Q: The target is a Rieske 2Fe-2S domain-containing protein from Mucilaginibacter, possibly just one domain of it: MKGFTQIQGNIFVEPCKDCGERPVVEQQKGLFIVRCPKHDSHYQTKPGFVDINDWNLKNKVHTSLGATDTKPSKEAS

The starting binder is a nanobody, numbered sequentially along its chain: QVQLQESGGGVVGPGGSLRLACAFSGRTSAVTNMAWFRQTPGEERDFVAAINFQLGLISYGDFVEGRFTITRDNAKNTVNLQMNFLKPEDTADYYCAAKASYYGRPSIEYWGQGTQVTVSS

In silico complex, binder last:
């Protein structure tokens, strides 16, 4: 996989909401995408800066047990 | 709220060196990326260099060709661009940019006012 950088395990990232894979960073001549490693059709951040925050916002999965929009994730810091 | 201030621009002969600095202040802990761009009148901004603080990733525009180095001075909340072997085509306004991440909200980009670099013989 050319241009893919693994995100170190100690850095919090949401898994891909569609397949559960840990995201990677794709690099294309000074532009970065945070994306699912397996599927082009799953969410990718806009090319530009590395934007883990945007990836996490778009891939956050809410559970039925109170991890809702009204409860900020304490783990997402 | 992140404020950026560039410094270090000036006039230098071909083959010379300059060191640009971008100091960032305000909510500095929110800053996840810093970058340098450059622009000449009537043209779009060109990507020069970027550093991601979370992953330690660094990238350069193709025209840099190993001549520039971006570094972070964490103690001073400053990102520097060391520019060596300058050419007349490097003449431009150089802008610092930052991307700040805020919990629960889209990231925000901040831009400095620019610092002029002029390379002339």
């Amino acid at each position: 996989m050319k241009g893919f950088t693994q995100i170190q395990g100690n850095i919090f990232v949401e898994p891909c909401k569609d397949c559960g894979e840990r995201p990677v960073v794709e690099q294309q001549k000074g532009l970065f995408i945070v994306r699912c490693p397996k599927h082009d059709s799953h969410y990718q951040t806009k090319p530009g800066f590395v934007d883990i925050n945007d990836w996490n916002l778009k891939n956050k999965v809410h559970t039925s047990l109170g991890a809702t929009d009204t409860k900020p994730s304490k783990e997402a810091s | 709220q992140v404020q950026l201030q560039e410094s270090g621009g000036g006039v230098v002969g071909p083959g010379g060196s300059l060191r640009l600095a971008c100091a960032f202040s305000g909510r500095t802990s929110a800053v996840t990326n810093m970058a340098w761009f450059r622009q000449t009148p009537g043209e779009e901004r060109d990507f020069v260099a970027a550093i991601n603080f979370q992953l330690g990733l660094i990238s350069y525009g193709d025209f840099v060709e190993g001549r520039f180095t971006i570094t972070r001075d964490n103690a001073k909340n400053t990102v520097n661009l060391q520019m060596n072997f300058l050419k007349p085509e490097d003449t431009a306004d150089y802008y610092c940019a930052a991307k700040a991440s805020y919990y629960g909200r889209p990231s925000i980009e901040y831009w400095g006012q620019g610092t002029q670099v002029t390379v002339s013989s």

Where do they meet?

A: The site spans the target's strand residues V25 and F32, loop residues including T5, I7, F49, V50 and D51, and helical N53. The nanobody meets it with all three CDR loops and framework F47. All structures and changes in binding here come from computation, not experiment.

Q: What happens with L55V+S107L, in CDR2 and CDR3?

A: The pair is predicted to be severely damaging. Binder L55 rests against target I7, and binder S107 hydrogen-bonds to target D51 and N53. Leucine cannot make those bonds, but the variant has no reliable pose, and neither mutation can be blamed alone.

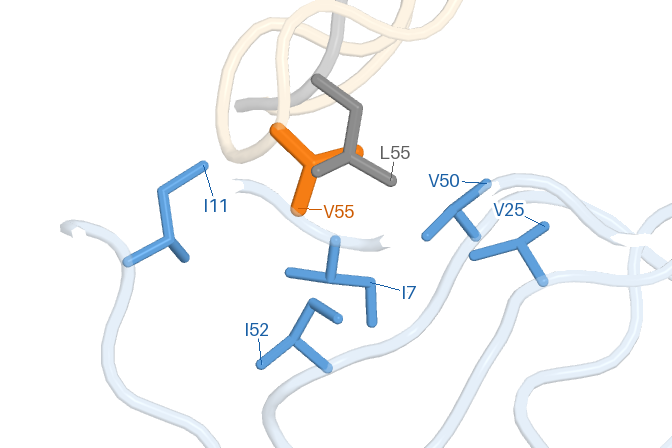
L55V near target I7, I11 and V25, with the old side chain gray, the new one orange and target residues blue. The close-ups each come from a single predicted structure, whose polar contacts are dashed; the text counts only contacts that most of the models share.

Q: And Y103P, in CDR3?

A: It is predicted to be tolerated, without gain. The tyrosine only grazes target K60 and K71, and proline only grazes target N53, so little seems to be at stake.

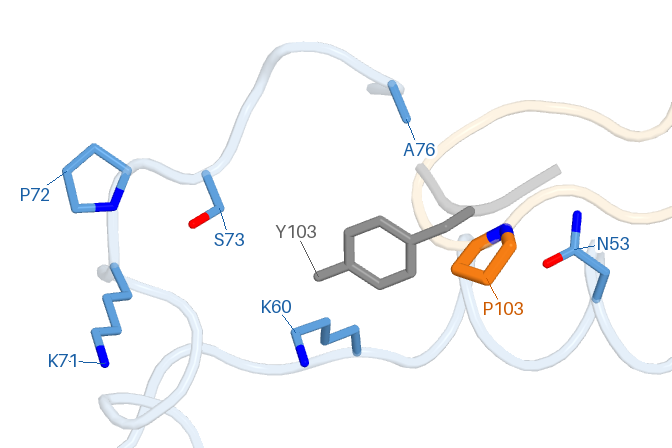
Y103P with target N53, K60 and K71.

Q: How does L57F fare in CDR2?

A: It comes out behind in the prediction. Leucine nestles against target T5, V25 and F32, while phenylalanine loses V25. A flat ring may fit this largely nonpolar patch less well than a branched chain.

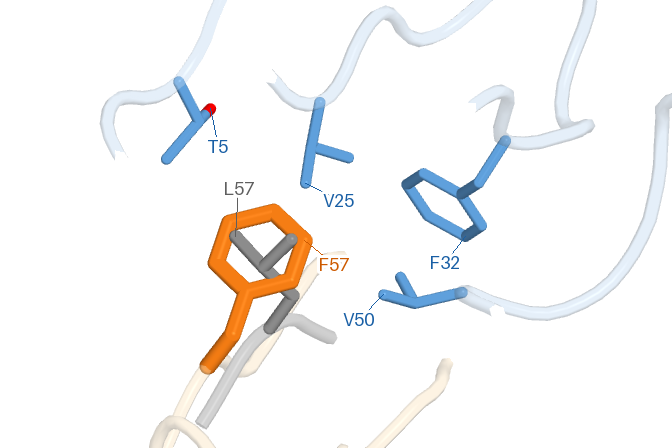
L57F with target T5, V25 and F32.

Q: What about S101P, in CDR3?

A: The modelled interaction gets weaker. Both residues lie against target N53, and the variant even adds contacts, from binder F47 to target L31 and binder S59 to target Q27. The contacts leave the loss unexplained.

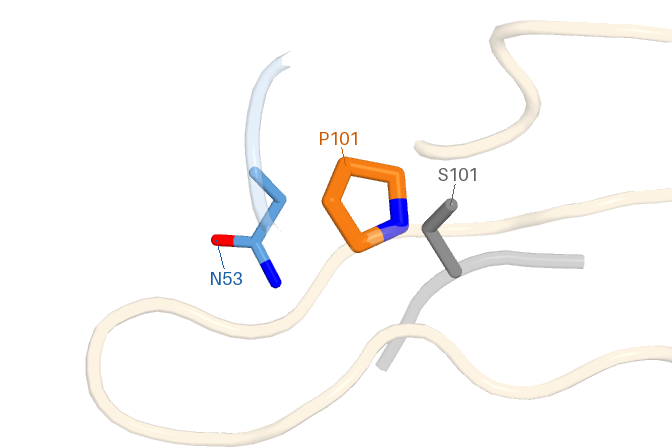
S101P beside target N53.

Q: What does M34L+L57H, in CDR1 and CDR2, do?

A: It is predicted to be damaging. Binder M34 scarcely reaches target F49, whereas L57 has three partners, making the polar histidine the likelier cause. That is only an inference, with two mutations and no dependable pose.

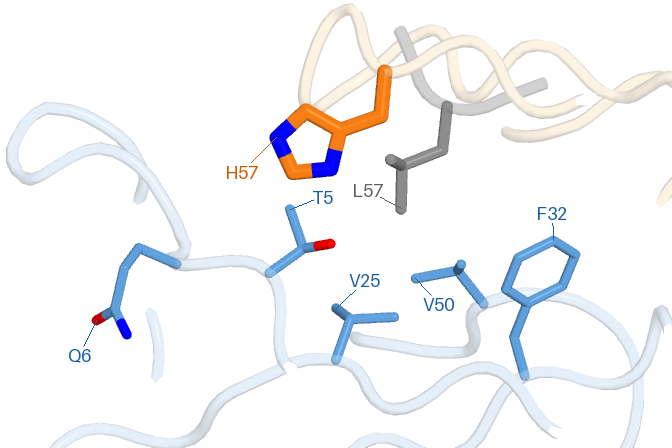
L57H with target T5, V25 and F32.

Q: And L57Y+R105K, in CDR2 and CDR3?

A: This pair comes out behind in the prediction, with its placement uncertain. Binder R105 bonds to target N53 through its backbone, which lysine could also do. Suspicion therefore falls on the ring at 57, though it is not isolated here.

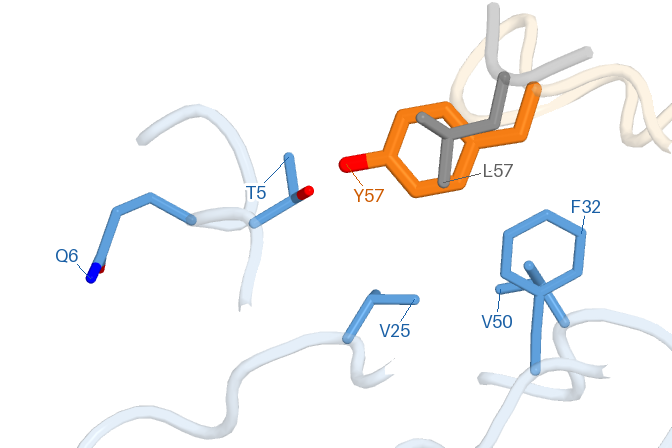
L57Y with target T5, V25 and F32.

Q: What follows from S107H?

A: The modelled interaction gets much weaker, and no convincing pose emerges. Serine's small hydroxyl bonds to target D51 and N53. Histidine can hydrogen-bond too, but is probably too bulky here, as leucine may have been.

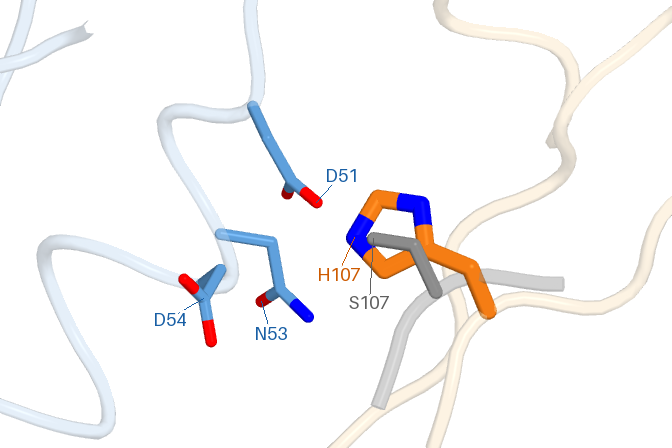
S107H with target D51, N53 and D54.

Q: How about L57T?

A: The prediction puts it behind. Threonine keeps no stable hold on the target, apparently too short and polar to replace leucine against T5, V25 and F32. A new contact between binder F47 and target K29 does not compensate.

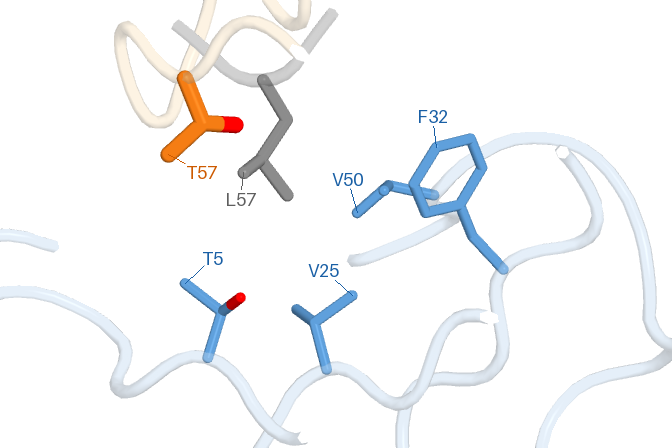
L57T with target T5, V25 and F32.

Q: What does N52R do in CDR2?

A: It is predicted to be highly damaging. The compact asparagine sits against target V50, where a long, positive arginine may find no room, although the variant cannot be placed reliably.

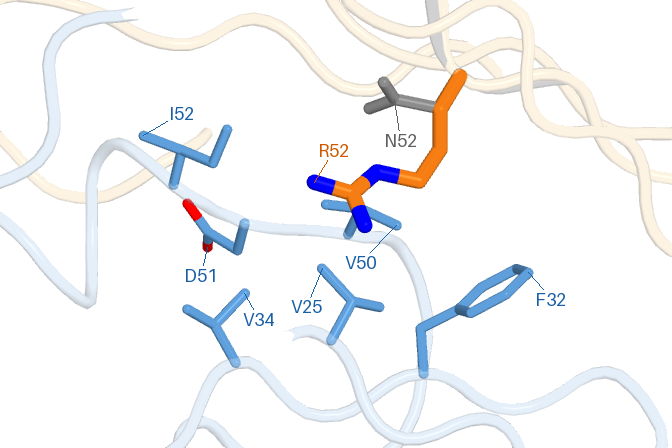
N52R laid onto the earlier design's pose, near target F32, V50 and I52.

Q: And E109D, in CDR3?

A: The modelled interaction is about unchanged, so the starting design remains the current lead. The shorter aspartate nearly lets go of target F49, and binder L55 loses target I7. Neither contact appears essential.

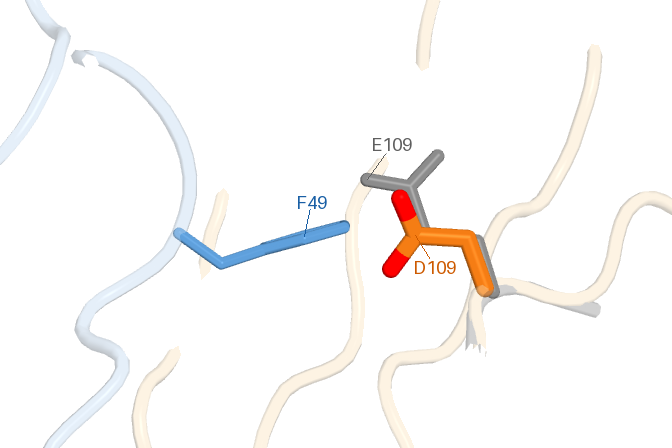
E109D beside target F49.

Q: What comes of K99L+R105G, both in CDR3?

A: The pair is predicted to be advantageous and becomes the current lead. Leucine gives up lysine's salt bridge to target D51 but still lies against D51 and F49, whose ring plausibly suits a nonpolar neighbour. Glycine keeps the backbone hydrogen bond to target N53, and binder N33 gains side-by-side contact with target V50. The credit cannot be divided between the two mutations.

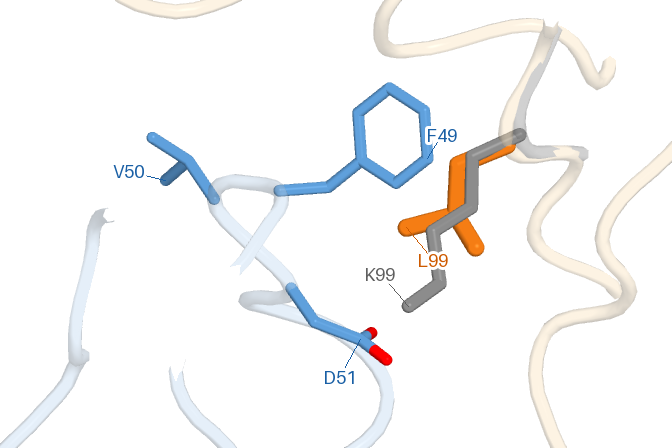
K99L with target F49, V50 and D51.

Q: From that lead, what about L57N+L99V?

A: It comes out far behind in the prediction, without a trustworthy pose. Asparagine puts a polar group by target V25 and F32, and valine may fall short of target F49 and D51. Either or both could be responsible.

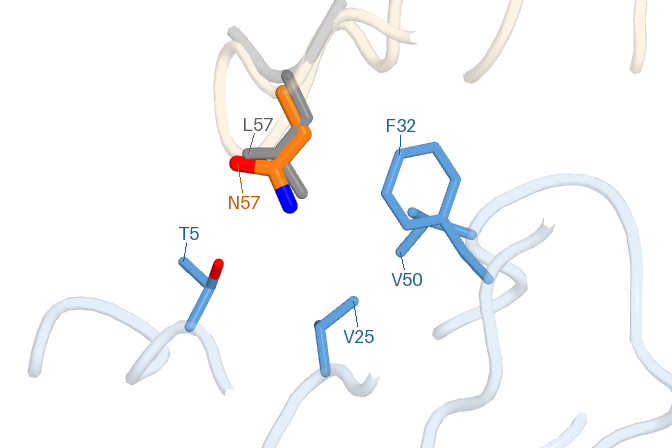
L57N with target T5, V25 and F32.

Q: How does Y102R fare in CDR3?

A: It is predicted to be tolerated but is not kept. Tyrosine and arginine alike only brush target N53, which may be why the added charge matters little.

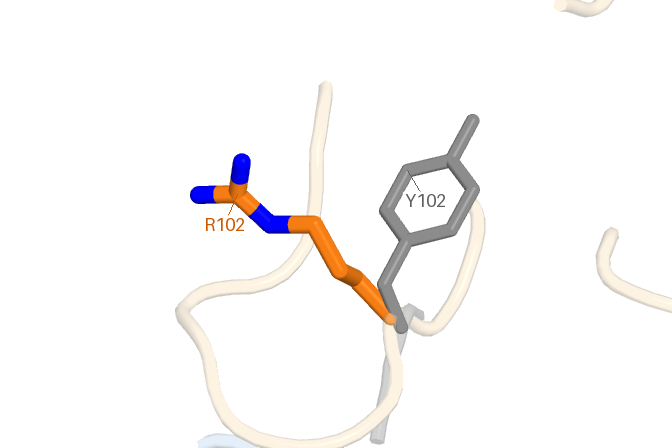
Y102R, with no target residue close enough to be drawn.

Q: And I58T, in CDR2?

A: The prediction comes out level, and the current lead stays. Isoleucine skims target Q27, and threonine skims Q27 and F32, so the position looks peripheral.

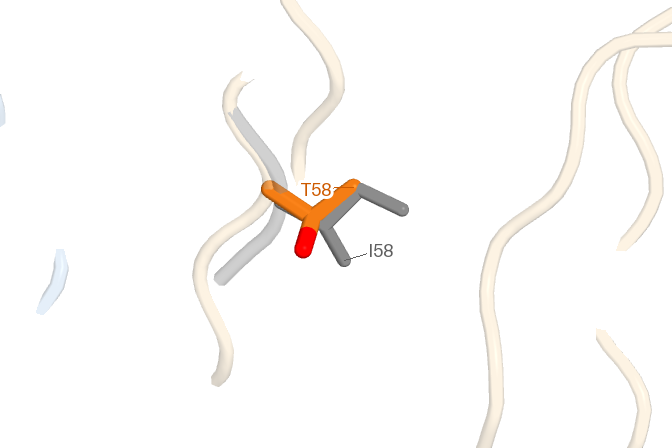
I58T, with no target residue near enough to be shown.

Q: What happens with N33R, in CDR1?

A: The modelled interaction weakens sharply. Asparagine fits against target F49 and V50 and hydrogen-bonds to the V50 backbone. Arginine yields no credible pose, perhaps because it is too long for that close fit.

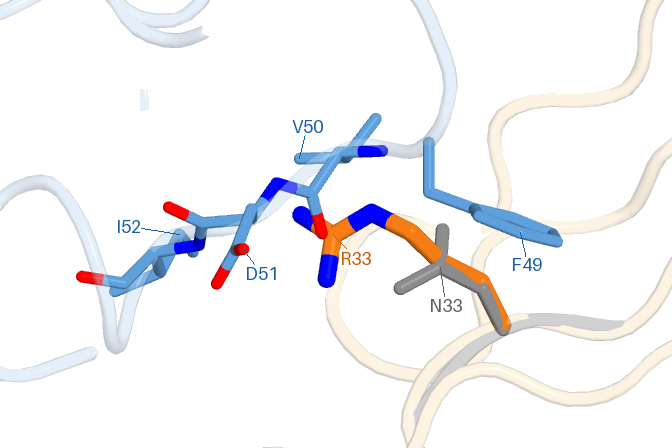
N33R laid onto the earlier design's pose, with target F49, V50 and D51.

Q: What about N52D?

A: It comes out ahead in the prediction and joins K99L+R105G in the current lead. Aspartate, about the size of asparagine, keeps the contact with target V50. Nearby, binder Q54 gains a hydrogen bond to the V50 backbone and settles against target I52. The benefit may thus be indirect, through the positioning of CDR2.

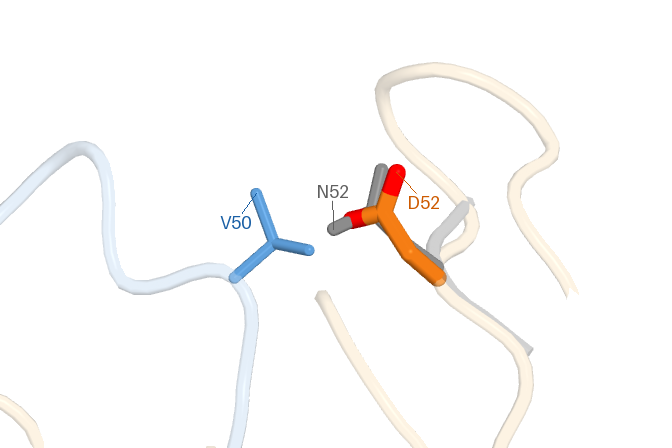
N52D beside target V50.

Q: And S59V, in CDR2?

A: It is predicted to be very damaging. In the current lead, serine hydrogen-bonds to target Q27 and the G30 backbone and lies against G30 and F32. Valine, lacking a hydroxyl, keeps only F32. Binder F47 also loses target L31, and binder Q54 loses target V50 and I52. A new bond from the binder's L55 backbone to target Q8 does not make up for this.

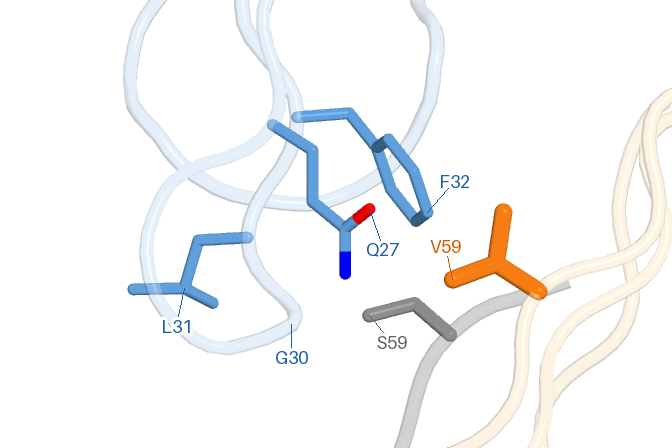
S59V with target Q27, G30 and F32.

Q: Which design is best overall?

A: The one carrying N52D+K99L+R105G comes out far ahead of the start in the prediction, with moderate confidence in its modelled interface: QVQLQESGGGVVGPGGSLRLACAFSGRTSAVTNMAWFRQTPGEERDFVAAIDFQLGLISYGDFVEGRFTITRDNAKNTVNLQMNFLKPEDTADYYCAALASYYGGPSIEYWGQGTQVTVSS

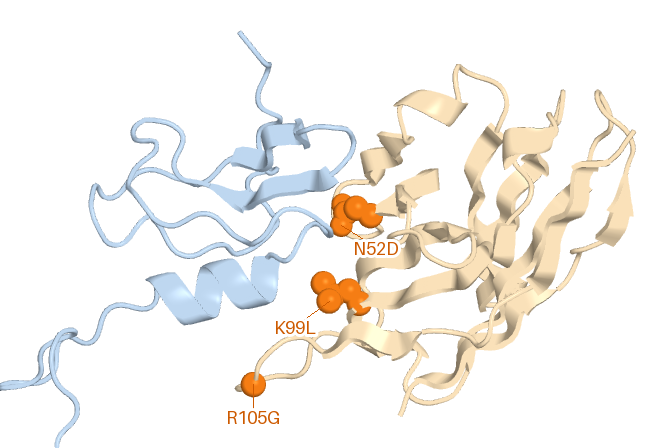
The final complex, target pale blue and binder pale orange, with side chains that differ from the start as orange spheres.

Q: What does this target want from a binder?

A: The predictions favor leucine at binder position 57 against target T5, V25 and F32, and leucine at 99 against target F49 and D51, at least alongside glycine at 105, whose backbone bonds to target N53. They favor compact polar residues at the close contacts: binder N33 and D52 by target V50, with Q54 bonding to its backbone, binder S59 by target Q27 and G30, and binder S107 by target D51 and N53.

They disfavor rings or short polar residues at binder position 57, arginine at 33 or 52, valine at 59, proline at 101 and bulk at 107. Binder positions 58, 102, 103 and 109 accept the substitutions tried, with no predicted gain.